Q: A tryptophan juts from a helix at this site on the target, a response regulatory domain-containing protein.

The target sequence is: MADDGNGGTETMRIMIVEDNEALAQTTGWLVEMIGYDYKLAANAKQAIDTYAEYKPDVFMIDIGLPGMNGYELCRELKSRPDLKDVVFIAQTGWGESEHRKMTAEAGFDHHMVKPLYLEALEALLGDIAKQKTGSVG

The starting minibinder, of 80 residues, is: NKMNEEEKKELLRELMDAFRRENMLAYIETELRKRIEEGDGDIDELEEQLRVTIEDKEKAIKRVAELYSEFMRNYRAFQQ

Predicted structure:
């Protein structure tokens, strides 16, 4: 449905994939404070198993996931037709400049160094929300 | 008793700042261990820097735990 209300039933839904429980929950609180909805997944399997019910508009994926890492997860999710219009944000560790090339190659739309700054996250998610309503500004 | 929105925002910033410090120190620790292993520099100086870095990282971990617990306590009270 059209996203034309102030935080109504059509608020953007963000799935946060992060194995560090405290960091995942804190990121969720930031997303909630900005005004969007969130769901946590502790690993790639949870993300794969639960996204269809949650119907996320955005994935925020930690690259450093154990097992299936964030690059592998992004590739897997992007192959799915029901996620064609979903935005993928990579979260990478501090100081890892080479991640930009690898995140782009895996199909991520955006890259942010974790842990996130509130204002940077707010700006990025705001821009994404505007693009999903089909207008700018 | 309950935190207002600005106080919640400030506590979340502090918590994220503590996470950032922990991550930065973990990165520095990794780089120091690599340099020591490779013999890249004055080993005595590198080992002292590593010791201080580990100590500071432990403090950052404790600070994260403290702030996370504080936010959890206030978050639950808000939901009641």

How do they meet?

A: The binder's second helix lies against that tryptophan, target Trp29. Its first helix runs past target Met33, Leu30 and Thr26 to the loops bearing Pro115 and Trp94. All structures and outcomes here are computed, not measured, so real binding may differ. Each design is made from and compared with the best so far, called the reference.

Q: Binder Asn23, in the first helix, rests on target Pro115. What consequence does N23F have for binding?

A: Predicted binding becomes stronger, and this design becomes the reference. Phe23 keeps target Pro115 and adds target Leu23 and Lys114, although binder Arg20 loses a hydrogen bond to the Pro115 backbone. The ring probably covers this largely nonpolar patch better than a small polar amide does.

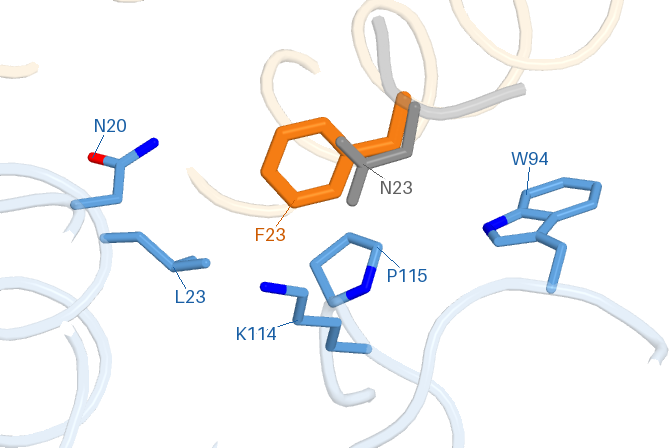
N23F, with the old side chain gray, the new one orange, and target Asn20, Leu23, Trp94, Lys114 and Pro115 blue. Throughout, dashed lines are the polar contacts of just the one model drawn; some don't hold up in repeat predictions, and the text doesn't count them.

Q: In the binder's second helix, Phe71 and Tyr75 touch target Trp29, and Tyr75 hydrogen-bonds to target Glu32. Is F71Y+Y75F a stronger binder or a weaker one?

A: A far weaker one in the prediction, and it sits differently. Tyr71 meets target Met33, while Phe75 has no lasting contact. The added hydroxyl at 71 may be hard to bury, but neither replacement is tested alone.

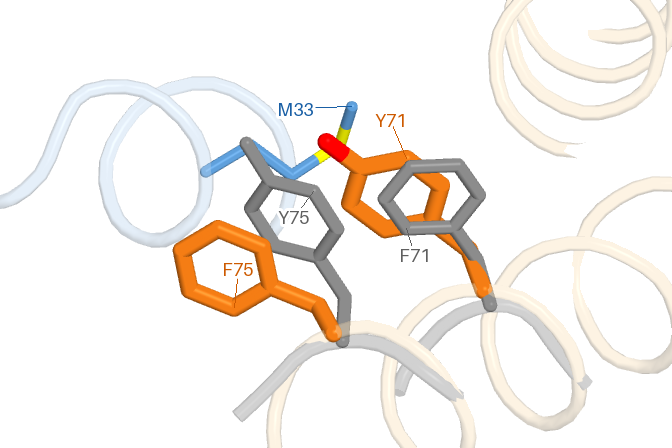
F71Y+Y75F near target Met33, with the old binder laid onto the new pose.

Q: Binder Arg20, in the first helix, lies against target Pro115 and Tyr117, hydrogen-bonding to Tyr117 and the Leu116 backbone. Binder Tyr75 touches target Trp29 and Glu32. What would you expect from R20I+Y75H?

A: Probably weaker binding. His75 keeps the Trp29 contact and the Glu32 bond, while Ile20 keeps the packing without the hydrogen bonds. Isoleucine's short, branched shape may fit the loop poorly, though the histidine could contribute.

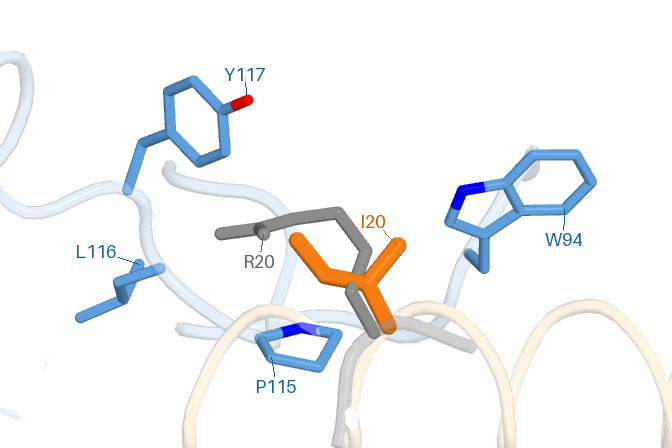
R20I beside target Trp94, Pro115, Leu116 and Tyr117.

Q: R20Y+A77I replaces that loop-binding arginine and binder Ala77, a second-helix residue with no regular target contact. How does it compare?

A: It is predicted to bind much as the reference does, and is not kept. Tyr20 touches target Trp94, Pro115 and Tyr117, while Ile77 stays out of the interface. Binder Asp17 and the Met16 backbone gain hydrogen bonds to target Tyr117, which, with the ring's packing, may offset those the arginine made.

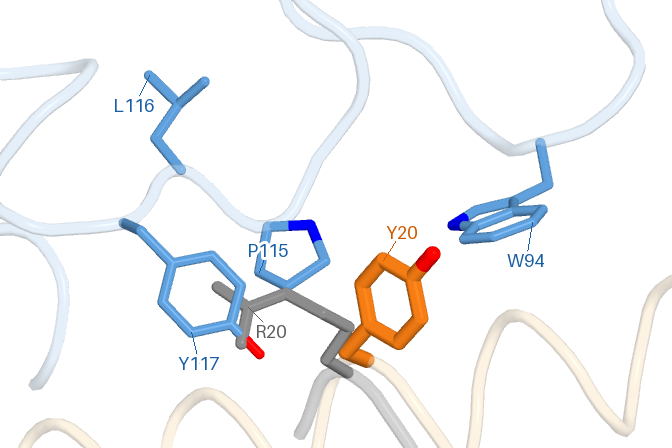
R20Y beside target Trp94, Pro115, Leu116 and Tyr117.

Q: Binder Met24, in the first helix, touches target Trp94, and binder Tyr68, in the second, covers target Ala22, Gln25 and Trp29. Any benefit from M24E+Y68F?

A: No predicted benefit and no harm, so the reference stands. Both new residues keep the same partners, suggesting that the hydroxyl at 68 is dispensable.

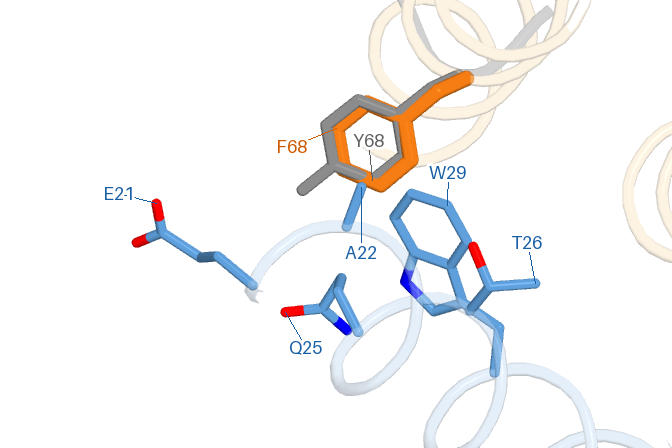
Y68F with target Glu21, Ala22, Gln25, Thr26 and Trp29.

Q: Y75S removes the binder ring that meets target Trp29 and Glu32. Does binding drop?

A: No, predicted binding holds about steady, and the reference stays. Ser75 makes no persistent contact, so the tyrosine's packing and hydrogen bond appear to add little, perhaps because water competes for an exposed bond.

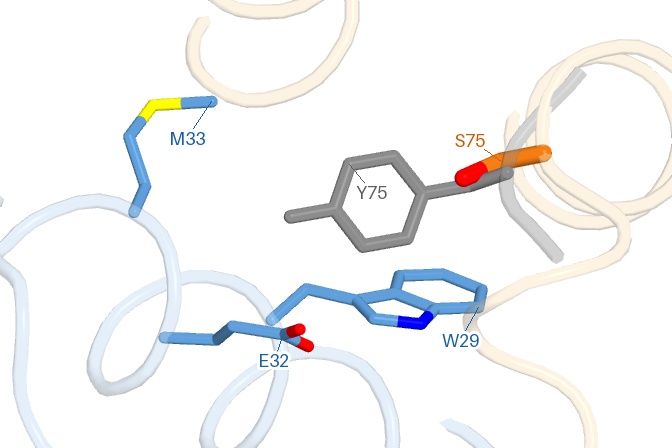
Y75S with target Trp29, Glu32 and Met33.

Q: Binder Phe19, in the first helix, nestles among target Ala22, Leu23, Thr26 and Pro115, while binder Met24 touches target Trp94. What does F19P+M24R do to binding?

A: Predicted binding becomes far weaker, and the binder cannot be placed reliably. Proline both removes the ring and tends to break helices, a likely cause, though Arg24 may share the blame.

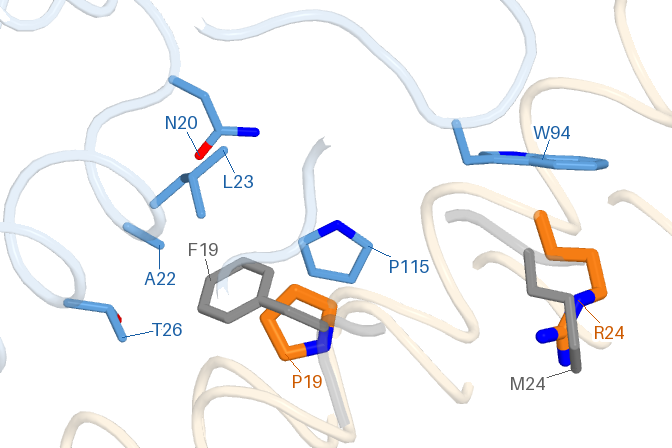
F19P+M24R with target Asn20, Ala22, Leu23, Thr26, Trp94 and Pro115.

Q: F19D changes only that nestled phenylalanine. Stronger or weaker?

A: Far weaker, by the prediction, again with no trustworthy arrangement of the complex. This single replacement shows how sensitive position 19 is. Aspartate would presumably bury a charge in a mostly nonpolar hollow while leaving much of it empty.

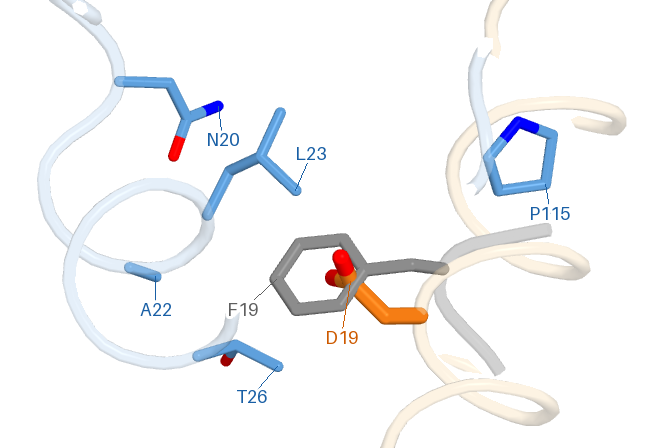
F19D with target Asn20, Ala22, Leu23, Thr26 and Pro115.

Q: Binder Met16, in the first helix, reaches target Thr26, Leu30, Pro115 and Leu116, and binder Phe71 touches target Trp29. What should M16N+F71Y do?

A: It is expected to weaken binding greatly. The binder shifts, bringing Asn16 to target Leu118 and Tyr71 to target Met33, while binder Lys9 and Leu12 lose contacts. An amide may suit this greasy stretch poorly, but both designs containing F71Y move, so that replacement is suspect too.

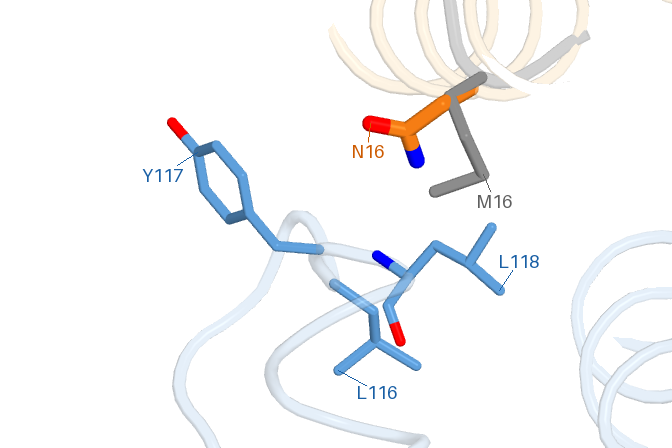
M16N with target Leu116, Tyr117 and Leu118, the old binder laid onto the new pose.

Q: F19M+R20F replaces the binder's ring in the hollow and its arginine on the target's Pro115 loop. Describe how it binds.

A: Far more weakly than the reference, as modelled, with no dependable placement from which to read contacts. Flexible methionine may be a poor substitute for a flat ring, but the effect of Phe20 cannot be separated out.

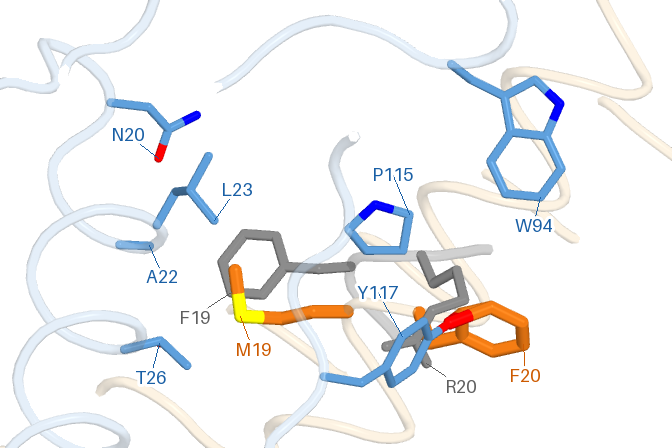
F19M+R20F with target Asn20, Ala22, Leu23, Thr26, Trp94, Pro115 and Tyr117.

Q: Binder Met16 spans the target's helix and loop, and binder Tyr68 covers target Ala22, Gln25 and Trp29. Any benefit from M16L+Y68E?

A: None; the pair is a predicted liability. Leu16 reaches only target Thr26 and Leu30, and Glu68 loses target Gln25, although binder Arg20 regains its bond to the target's Pro115 backbone. Trading a ring for a charge beside Trp29 is a plausible cost.

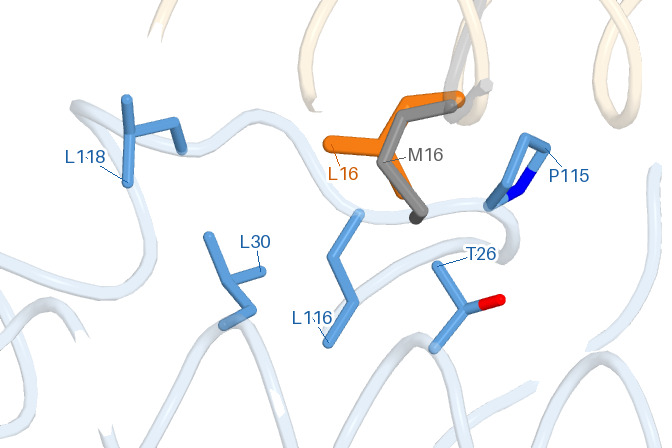
M16L with target Thr26, Leu30, Pro115, Leu116 and Leu118.

Q: M16L+M72E changes that same spanning methionine along with binder Met72, which touches target Trp29 from the second helix. Does binding drop?

A: No, predicted binding climbs, and both replacements join N23F in the reference. Leu16 touches just target Thr26, and Glu72 stays on Trp29. Binder Arg20 bonds to the target's Pro115 backbone, and binder Phe71 adds target Met33. These contacts do not clearly explain the gain. With M16L common to this design and the previous one, glutamate seems better suited to position 72 than to 68.

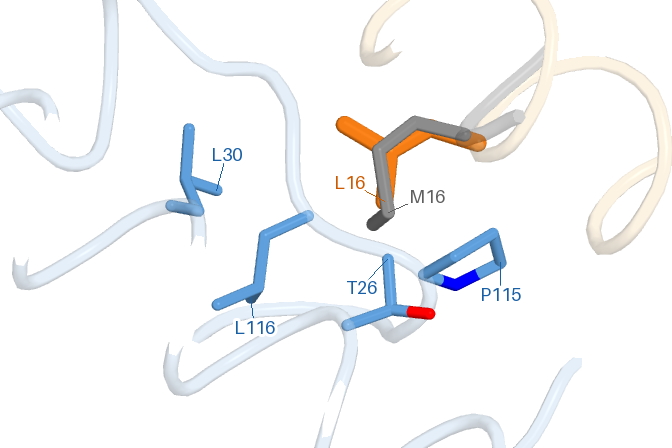
M16L with target Thr26, Leu30, Pro115 and Leu116.

Q: In the binder's first helix, Leu12 now touches target Leu30 and Met33, and Leu16 touches target Thr26. What follows from L12A+L16S?

A: Predicted binding is essentially unchanged, and the reference remains. Ala12 keeps only Met33, while Ser16 touches target Tyr117 and hydrogen-bonds to the target's Leu116 backbone. Binder Asp17 gains a bond to Tyr117 as binder Arg20 loses its backbone bonds. New polar contacts may make up for the lost packing.

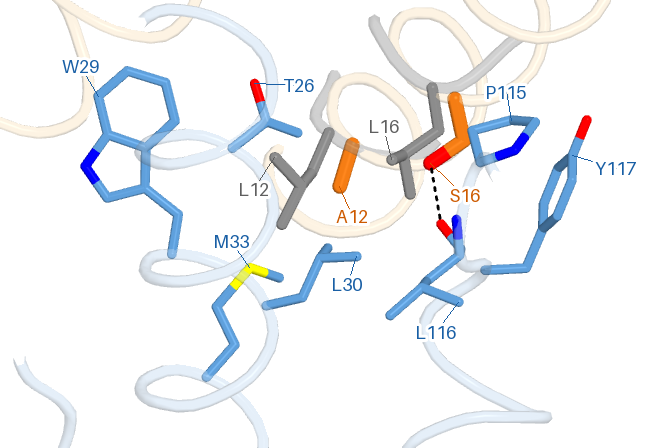
L12A+L16S with target Thr26, Trp29, Leu30, Met33, Pro115, Leu116 and Tyr117.

Q: Binder Arg20 bonds to the backbone of target Pro115 and Leu116, and binder Tyr75 to target Glu32. Is R20M+Y75V stronger or weaker?

A: Neither; it is predicted to bind about equally and is not carried forward. Met20 lies against target Trp94, Pro115 and Tyr117, Val75 touches target Trp29, and binder Leu16 gains target Leu30 and Tyr117. As with tyrosine at 20, reaching Trp94 may help compensate for the missing bonds.

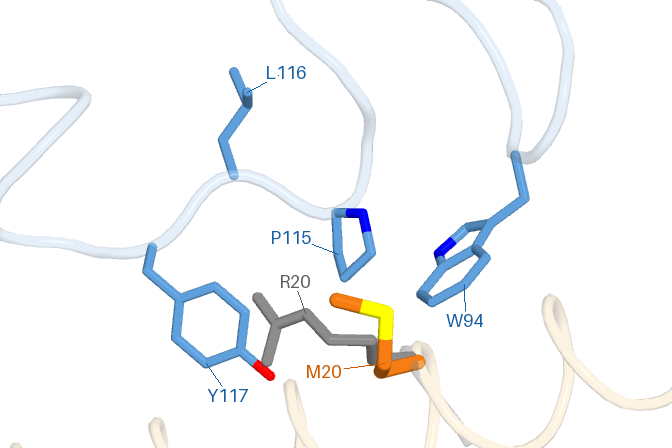
R20M beside target Trp94, Pro115, Leu116 and Tyr117.

Q: Binder Lys8, early in the first helix, only grazes target Met33, while binder Arg20 holds the target's loop backbone. What would you expect from K8E+R20K?

A: Probably much weaker binding, as the prediction finds no convincing placement. Lysine keeps the charge but lacks arginine's flat, multiply bonding tip, and glutamate may be unwelcome near Met33. Without contacts, the cause stays uncertain.

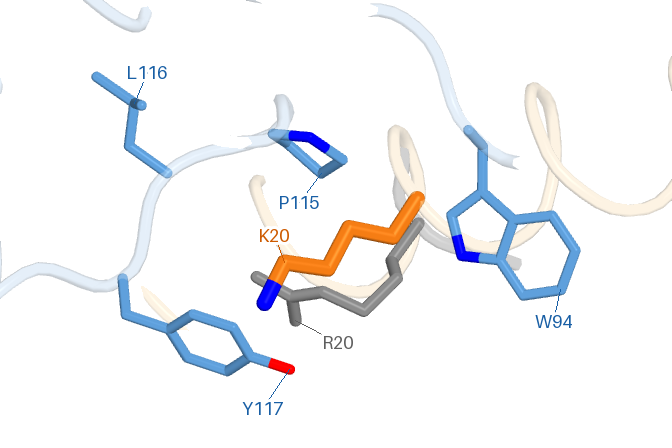
R20K with target Trp94, Pro115, Leu116 and Tyr117, the variant laid onto the earlier design's pose.

Q: L12H+R20V changes the binder leucine on target Leu30 and Met33, plus the same loop-holding arginine. How does it bind?

A: Far more weakly than the reference in the prediction, and in another orientation. His12 only brushes Met33, and Val20 lands on target Thr26 and Leu30. A polar ring on a greasy patch and a short, branched residue at the loop could each unsettle the fit.

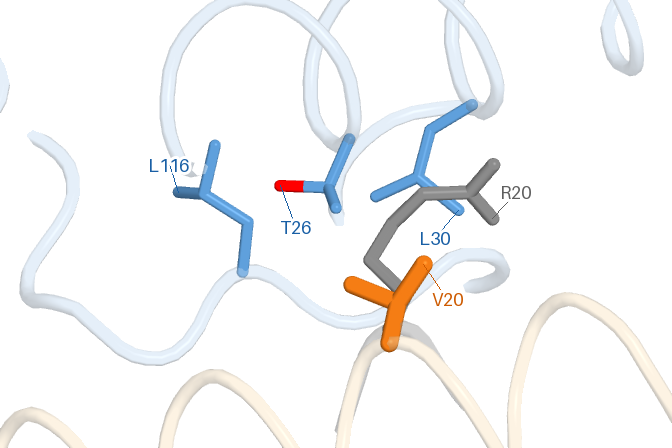
R20V with target Thr26, Leu30 and Leu116, the old binder laid onto the new pose.

Q: Binder Lys8 skims target Met33, and its neighbor Lys9 lies on target Met33 and Leu118. Any benefit from K8L+K9F?

A: Yes, a predicted benefit, making this the reference. Leu8 settles against Met33, and Phe9 covers Met33 and Leu118. Binder Tyr75 gains Met33 as binder Leu12 loses it, and binder Gln79 hydrogen-bonds to target Glu32. Nonpolar side chains probably suit this patch better than lysines, though neither replacement can be credited alone.

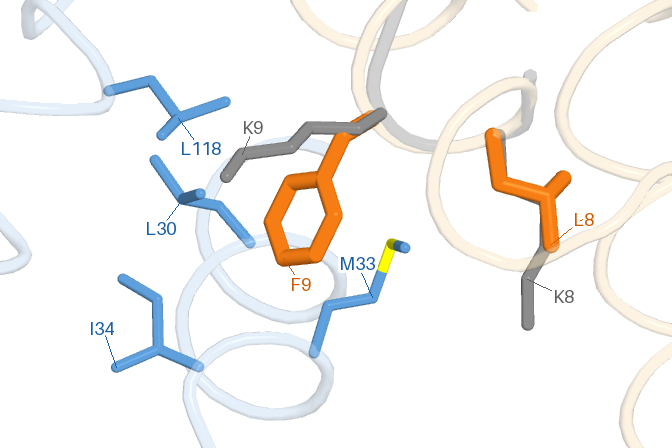
K8L+K9F with target Leu30, Met33, Ile34 and Leu118.

Q: Which design is best overall?

A: The one carrying K8L+K9F+M16L+N23F+M72E. It is predicted to bind far better than the start, with a confidently modelled interface.

Its sequence is: NKMNEEELFELLRELLDAFRREFMLAYIETELRKRIEEGDGDIDELEEQLRVTIEDKEKAIKRVAELYSEFERNYRAFQQ

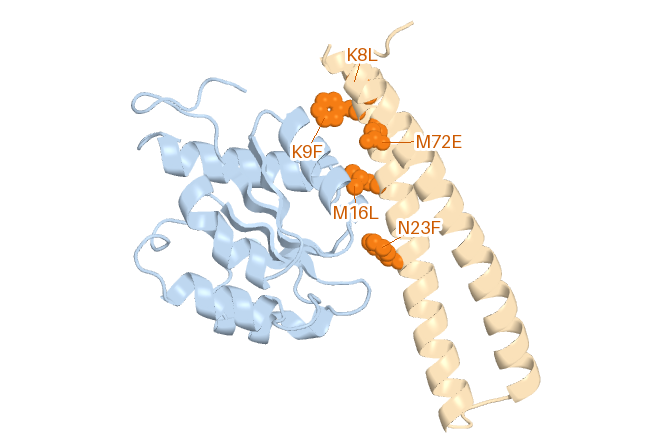
The whole final complex, with the target pale blue, the binder pale orange, and side chains that differ from the start as orange spheres.

Q: What does this target want from a binder?

A: The predictions favor a largely nonpolar face on the binder's first helix. Phe19 and Phe23 cover target Leu23 and Pro115, while Leu8 and Phe9 cover the patch at target Met33 and Leu118. Between them, leucines serve at binder positions 12 and 16, though alanine and serine together do about as well. Binder position 20 suits arginine against the target's loop; designs with tyrosine or methionine there hold level.

On the binder's second helix, the predictions favor a ring at 68 and phenylalanine at 71 beside target Trp29, accept glutamate at 72, and ask little of 75. They argue most clearly against giving up Phe19. Isoleucine, valine, lysine or phenylalanine at 20, glutamate at 8 or 68, histidine at 12, asparagine at 16, arginine at 24 and tyrosine at 71 also warrant caution, though each appears only alongside another replacement.